A tryptophan lay at the start of one helix in the target site, beside a short charged loop and a stretch of largely nonpolar helical surface. The target was an ENTH domain-containing protein from Glycine subgen. Soja, and the binder was a 90-residue helical miniprotein. All structures and binding changes described here were computational predictions, not experimental observations.

Target sequence: MASKMEFKIVKAMSHNDDPTNDKYIREILNLMSHSRGYIHACVTAVSKQLGKTRDWIVALKALMFVHRLMNEGPPLFQEEILYATR

Starting binder sequence: MKPYEKLFEIPLSKKGLIALLRALASGDEEELEKAFEFIIRDAKKDPEAAEIYLAIFERLREESPDNPKLLKFFEEMIERLEEIIEEQEQ

Structure prediction before any mutation:
């Protein structure tokens, strides 16, 4: 669960302007719609990417991803992200 | 030069990035104010951080036209970061 989600997060936030980034975001959204476990894994992976990246493009993509998920993701995403970053 | 070559080594604090992430996730005035404080602190410490945050907020504004509260926050941040950069020029 966690490694599968982390792989998709890394790909969605890659520095390269790759059109498959949106494909990974849609796959992430689909996984999160099935289980709170995937929501937690997503939040963990995004926070990890943002916390470890040395590339501001990756940091920007992580921030934009969170913003998109506030609009399109499951309701629990907000609670999980705010809890994980308290 | 070459601020682009240094974009892989972020002079941004973890606290500033996390505060911004929380502000984007909540839209709460307290989280926006907290993000503002941390980001401005980073920008005043390091001109490269100011330039990077400016680029980040310009991109966030472009990609988020449907949220008036966040758009106002992004524009306020852009204006303030531009002032900081100008002050650093002497």
């Amino acid at each position: 669960m966690a490694s599968k989600m982390e792989f998709k997060i890394v790909k969605a936030m890659s520095h390269n302007d790759d059109p498959t980034n949106d494909k990974y975001i849609r796959e992430i959204l689909n996984l999160m719609s099935h289980s709170r476990g995937y929501i937690h894994a997503c939040v963990t992976a995004v926070s990890k990417q943002l916390g470890k990246t040395r590339d501001w493009i990756v940091a920007l993509k992580a921030l934009m991803f969170v913003h998109r998920l506030m609009n399109e993701g499951p309701p629990l995403f907000q609670e999980e992200i705010l809890y994980a970053t308290r | 030069m070459k601020p682009y070559e240094k974009l892989f080594e972020i002079p941004l604090s973890k606290k500033g990035l996390i505060a911004l992430l929380r502000a984007l996730a909540s839209g709460d005035e307290e989280e926006l104010e907290k993000a503002f404080e941390f980001i401005i602190r980073d920008a005043k410490k390091d001109p490269e951080a100011a330039e990077i945050y400016l680029a980040i907020f310009e991109r966030l504004r472009e990609e988020s036209p449907d949220n008036p509260k966040l758009l106002k926050f992004f524009e306020e941040m852009i204006e303030r970061l531009e002032e900081i950069i100008e002050e650093q020029e002497q």

Initially, binder helix 1 lay along target Leu50, Leu63, Val66, Leu82 and Thr85, while helix 3 covered target Trp56, Leu60 and Met64. Each step introduced mutations into the best binder so far, termed the parent sequence.

In step 1, the predicted affinity conferred by Leu7Tyr, Phe8Ser and Glu30Lys exceeded that of the starting binder. Binder loop positions 7 and 8 only grazed target Arg54 before and after, and position 30 in helix 2 made no stable contact. Binder Lys14 gained a hydrogen bond to the target Thr53 backbone, suggesting an indirect benefit. All three mutations were carried forward.

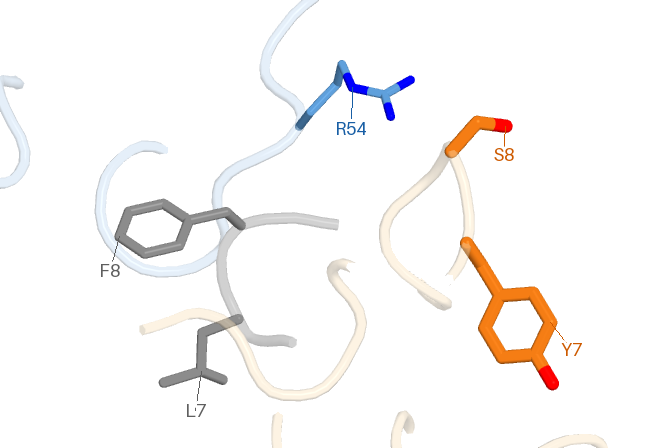
Leu7Tyr and Phe8Ser near target Arg54, with the old binder overlaid on the new pose; old side chains are gray, new ones orange and target residues blue. These views use one predicted model apiece and draw its polar contacts as dashes; a bond that most other predictions lack is treated as absent in the text.

In step 2, the variant carrying Glu9Asn, Leu20Ile and Leu24Asn was predicted to bind less tightly than the parent sequence. Binder Asn9 remained peripheral, and Ile20 preserved contact with target Leu63. Asn24 traded nonpolar contact with that leucine for a hydrogen bond to target His67, and hydrogen bonds from binder Lys14 and Ala25 disappeared. The new bond apparently did not repay these losses.

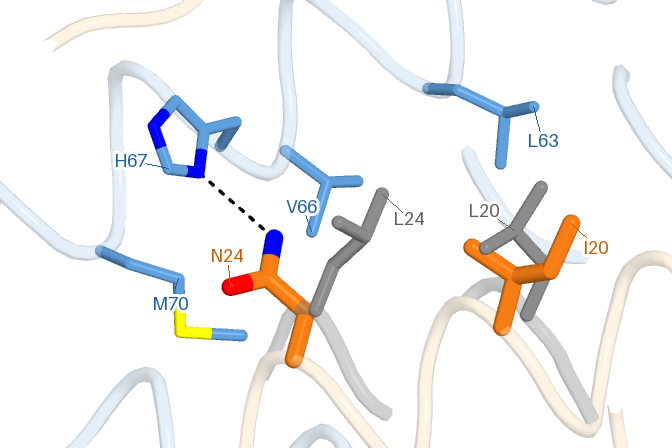
Leu24Asn and Leu20Ile with target Leu63, Val66, His67 and Met70.

When Ile10Val, Ala25Val and Leu60Val were introduced in step 3, the modelled complex was much weaker. Binder Val25 added contacts with target Met70, Gln78, Ile81 and Leu82. However, the shortened side chains at binder positions 10 and 60 withdrew from the target's Arg54–Asp55 loop and Met64, respectively, and binder Leu17 left target Leu50. Lost reach or crowding by Val25 could have been responsible.

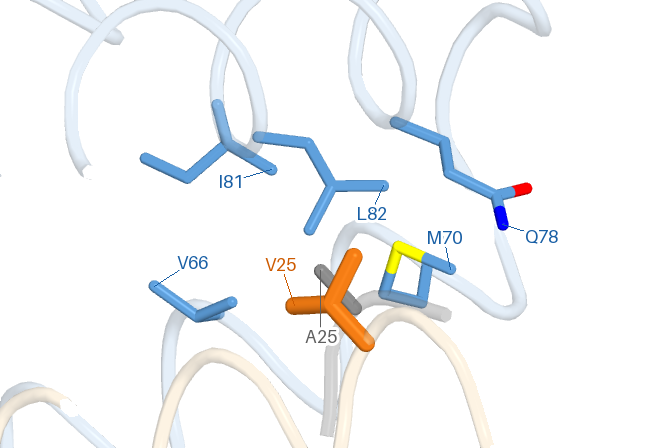
Ala25Val with target Val66, Met70, Gln78, Ile81 and Leu82.

In step 4, the predicted effect of Tyr4Arg on binding was neutral. Binder Tyr4, in the N-terminal loop, had rested against target Trp56, whereas arginine found no lasting partner. Binder Glu9 gained contact with target Arg54, perhaps compensating. The parent sequence was retained.

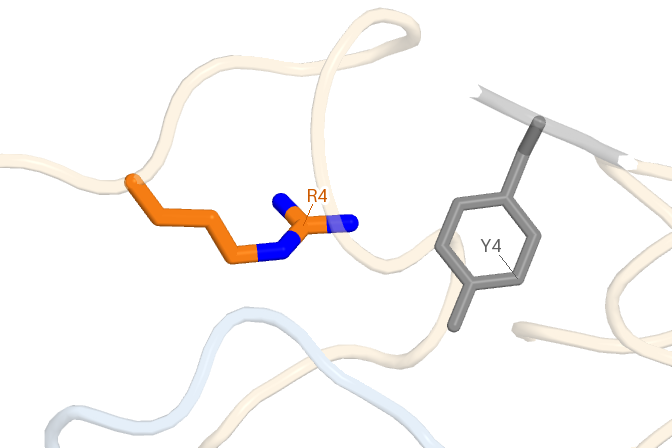
Tyr4Arg, with the old binder overlaid on the new pose and no target residue close enough to show.

Step 5 modified the binder through Tyr4Phe, Leu17Ile and Ile52Asn, and its computed affinity fell. Binder residue 4 moved from target Trp56 to Ser47, Leu50 and Thr85, while binder residues 17 and 21 both lost target Leu50. Binder Asn52 still met the tryptophan, but with a polar amide. Poorer nonpolar packing at either patch was a plausible cause.

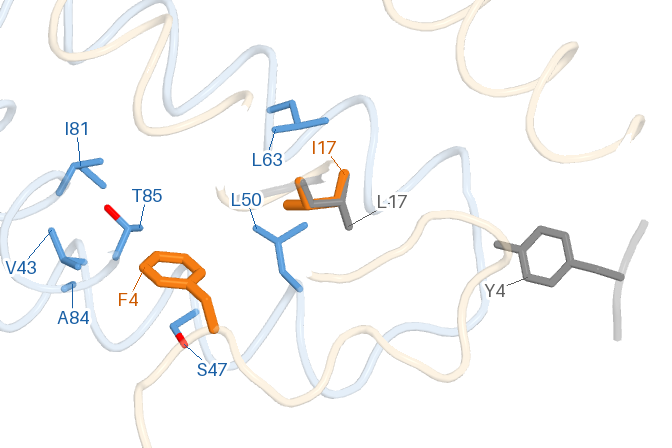
Tyr4Phe and Leu17Ile near target Ser47, Leu50, Leu63 and Thr85, with the old binder overlaid on the new pose.

In step 6, the affinity expected with Ile56Met surpassed that of the parent sequence. The isoleucine in binder helix 3 had contacted target Leu60; methionine reached target Trp56 as well, and binder Leu60 also came against target Leu60. A longer, flexible nonpolar chain probably fitted this surface better. The mutation was kept.

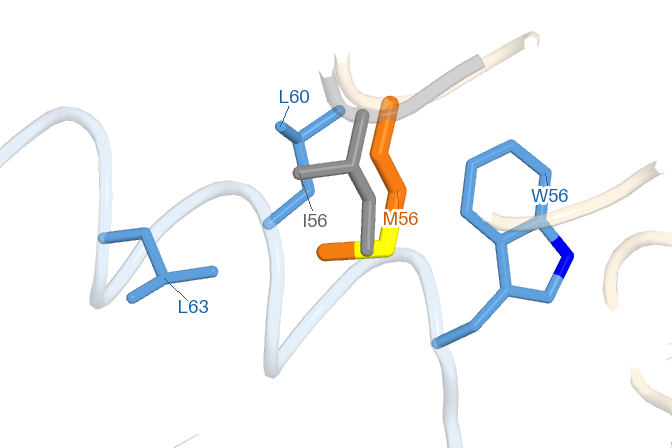
Ile56Met with target Trp56, Leu60 and Leu63.

Taken alone in step 7, Glu5Leu gave a variant predicted to bind far less tightly than the parent sequence. Binder Glu5 had only brushed target Trp56, and leucine made no stable contact. The contacts did not explain so large a loss.

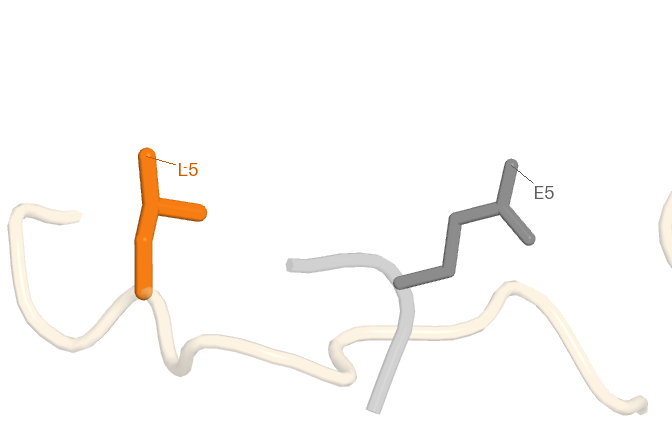
Glu5Leu, with the old binder overlaid on the new pose and no target residue close enough to show.

When Leu21Ala was introduced in step 8, the predicted complex was weaker. From binder helix 1, the leucine had reached target Leu50, Val66 and Ile81. Alanine scarcely met this surface, and binder Leu17 also lost target Leu50. The lone methyl group probably left a hydrophobic pocket underfilled.

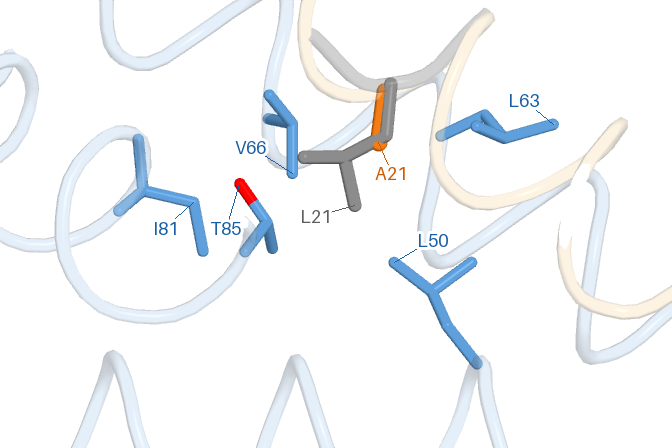
Leu21Ala with target Leu50, Leu63, Val66, Ile81 and Thr85.

In step 9, the computed effect of Tyr7Asn, Glu29Pro and Pro65Lys was detrimental. Binder positions 7 and 29 lacked stable target contacts in either form, while loop position 65 lost its contact with target His67. That loss or a proline in binder helix 2 might have mattered, but the mutations were not separated.

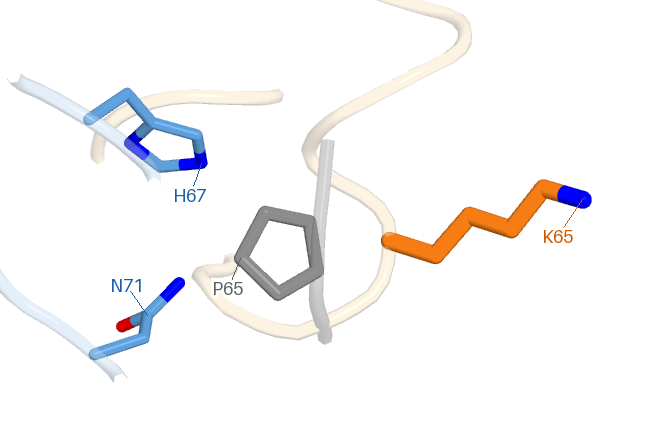
Pro65Lys with target His67 and Asn71.

Step 10 altered the binder through Ile10Val, Lys14Asp and Leu70Asn, and its predicted affinity dropped sharply. Binder residue 10 lost its packing against target Arg54 and Trp56 and its backbone hydrogen bond with Arg54. Binder Lys14 had donated hydrogen bonds to the backbone of target Leu50 and Thr53, which a carboxylate could not replace. Binder position 70 remained marginal to target His67. As in step 3, Val10 accompanied a large loss without being isolated.

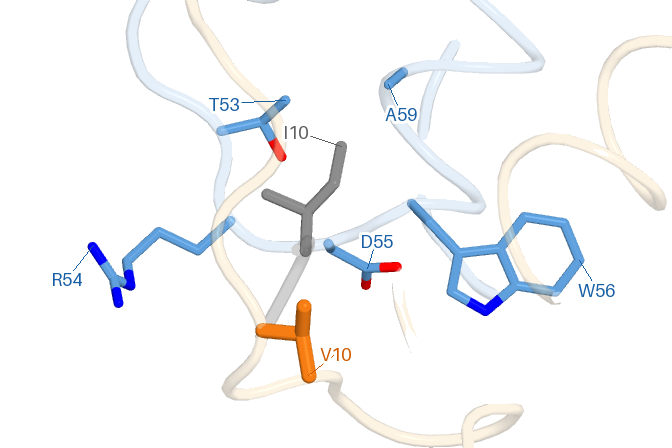
Ile10Val with target Thr53, Arg54, Asp55, Trp56 and Ala59.

In step 11, the predicted affinity conferred by Lys6Phe, Glu9Leu and Ser26Tyr trailed far behind that of the parent sequence. Previously, binder Lys6 had grazed target His15, Glu9 had formed a salt bridge with target Arg54, and Ser26 had sat against target Leu82. Leucine could not sustain a salt bridge, and tyrosine may have been too bulky, but the variant could not be placed reliably on the target, so both explanations were tentative.

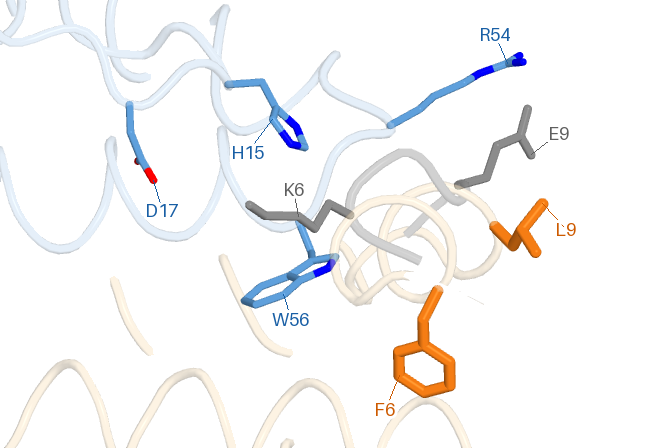
Glu9Leu and Lys6Phe near target His15, Asp17, Arg54 and Trp56, with the variant overlaid on the earlier pose.

In step 12, the variant combining Ile10Met and Ala55Tyr was expected to bind more tightly than the parent sequence. Binder Ile10 had contacted target Arg54 and Trp56, whereas methionine spanned Thr53 through Trp56. In helix 3, binder Tyr55 kept alanine's contact with Trp56 and added target Leu60. Binder Pro3 also settled against the tryptophan. Fuller enclosure of that ring probably helped, although neither mutation could be credited alone. Both were carried forward.

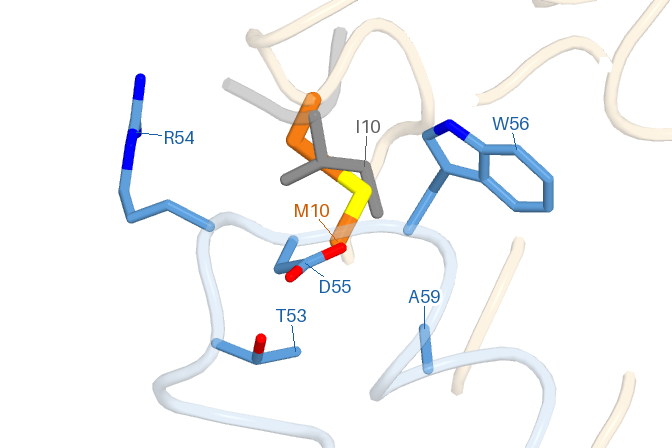
Ile10Met with target Thr53, Arg54, Asp55, Trp56 and Ala59.

When Glu5Leu and Glu63Ile were introduced in step 13, the modelled complex was weaker. Binder Leu5 now reached target Trp56, and Ile63 added target His67 to the glutamate's contact with Met64, while binder Ile18 lost target Thr85. The added nonpolar contacts brought no net benefit, and step 7 suggested that replacing Glu5 contributed.

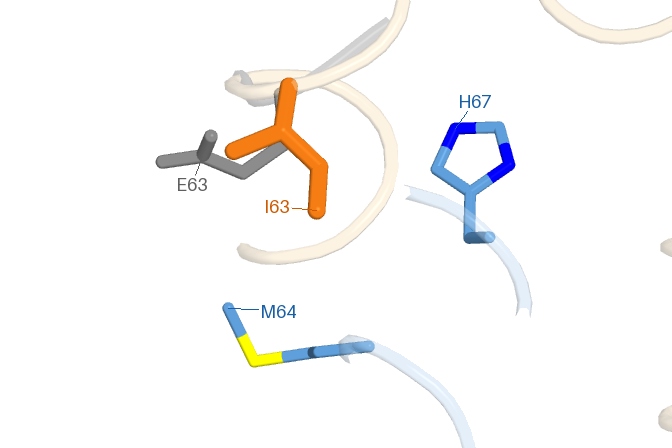
Glu63Ile with target Met64 and His67.

In step 14, the predicted effect of Ile18Pro was strongly detrimental. Binder residue 18 lost its contact with target Thr85, binder Met10 lost target Thr53 and Asp55, and binder Lys14 lost its hydrogen bond to the target Leu50 backbone. Proline, lacking a backbone amide hydrogen, probably distorted helix 1 and displaced these neighbors.

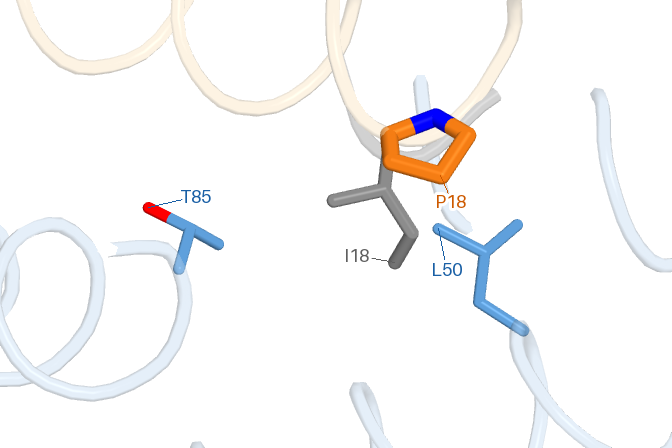
Ile18Pro with target Leu50 and Thr85.

Step 15 changed the binder through Pro65Lys alone, and its computed affinity held steady. Neither residue made a stable target contact here. Binder Glu63 gained a backbone hydrogen bond to target His67, while binder Met10 lost target Asp55. This tolerance hinted that the other mutations caused the loss in step 9, although the background differed. The mutation was not kept.

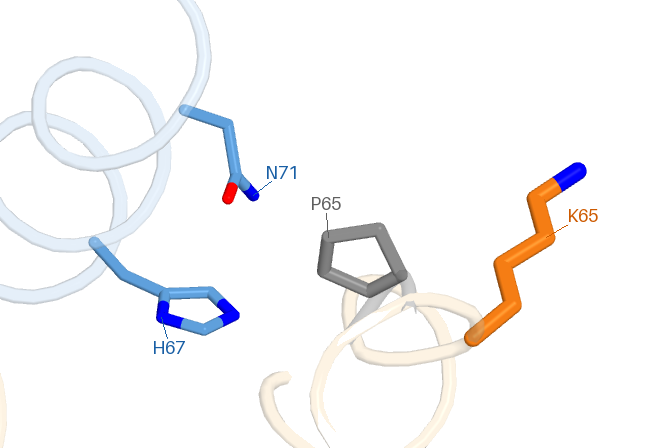
Pro65Lys with target His67 and Asn71.

In step 16, the predicted affinity conferred by Pro3Phe, Lys14His and Leu20Gly fell short of that of the parent sequence. Binder Phe3 preserved contact with target Trp56, but His14 lost lysine's hydrogen bonds to the target backbone, and Gly20 largely vacated target Leu63. Binder Ser64 also lost its hydrogen bond to target His67. Histidine's shorter reach and glycine's missing side chain were both plausible causes.

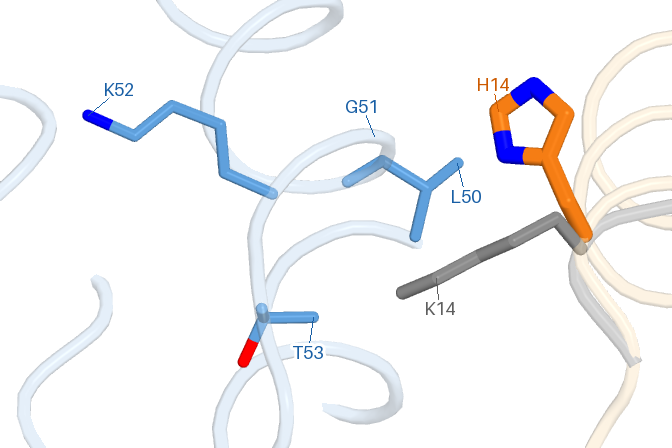
Lys14His with target Leu50, Gly51, Lys52 and Thr53.

The best design was that of step 12, carrying Leu7Tyr, Phe8Ser, Ile10Met, Glu30Lys, Ala55Tyr and Ile56Met. It was predicted to bind far better than the starting binder, with a confidently modelled interface.

Final binder sequence: MKPYEKYSEMPLSKKGLIALLRALASGDEKELEKAFEFIIRDAKKDPEAAEIYLYMFERLREESPDNPKLLKFFEEMIERLEEIIEEQEQ

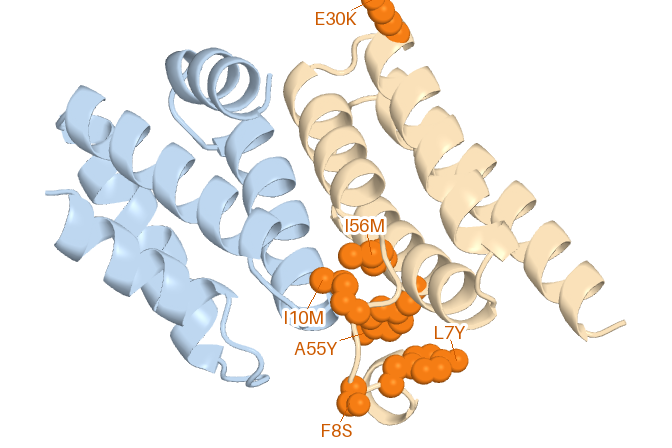
The final complex, with the target pale blue, the binder pale orange and side chains differing from the start shown as orange spheres.

Overall, the predictions favored long nonpolar or aromatic side chains around target Trp56 and Leu60, supplied by binder Met10, Tyr55 and Met56; only Met56 was tested alone. They also favored leucines at binder positions 17, 20, 21 and 24 over target Leu50, Leu63 and Val66, with the clearest evidence at 21, and an intact helix at Ile18 beside target Thr85. At the polar margins, they pointed to a long hydrogen-bond donor such as binder Lys14 for the backbone of target Leu50 and Thr53. Binder Arg22, bonded to target Leu82 and Thr85, and Ser64, bonded to target His67, persisted but were never varied. The predictions argued against shortening interface side chains or making the nonpolar ones polar, placing proline within helix 1, and replacing binder Glu5 with leucine.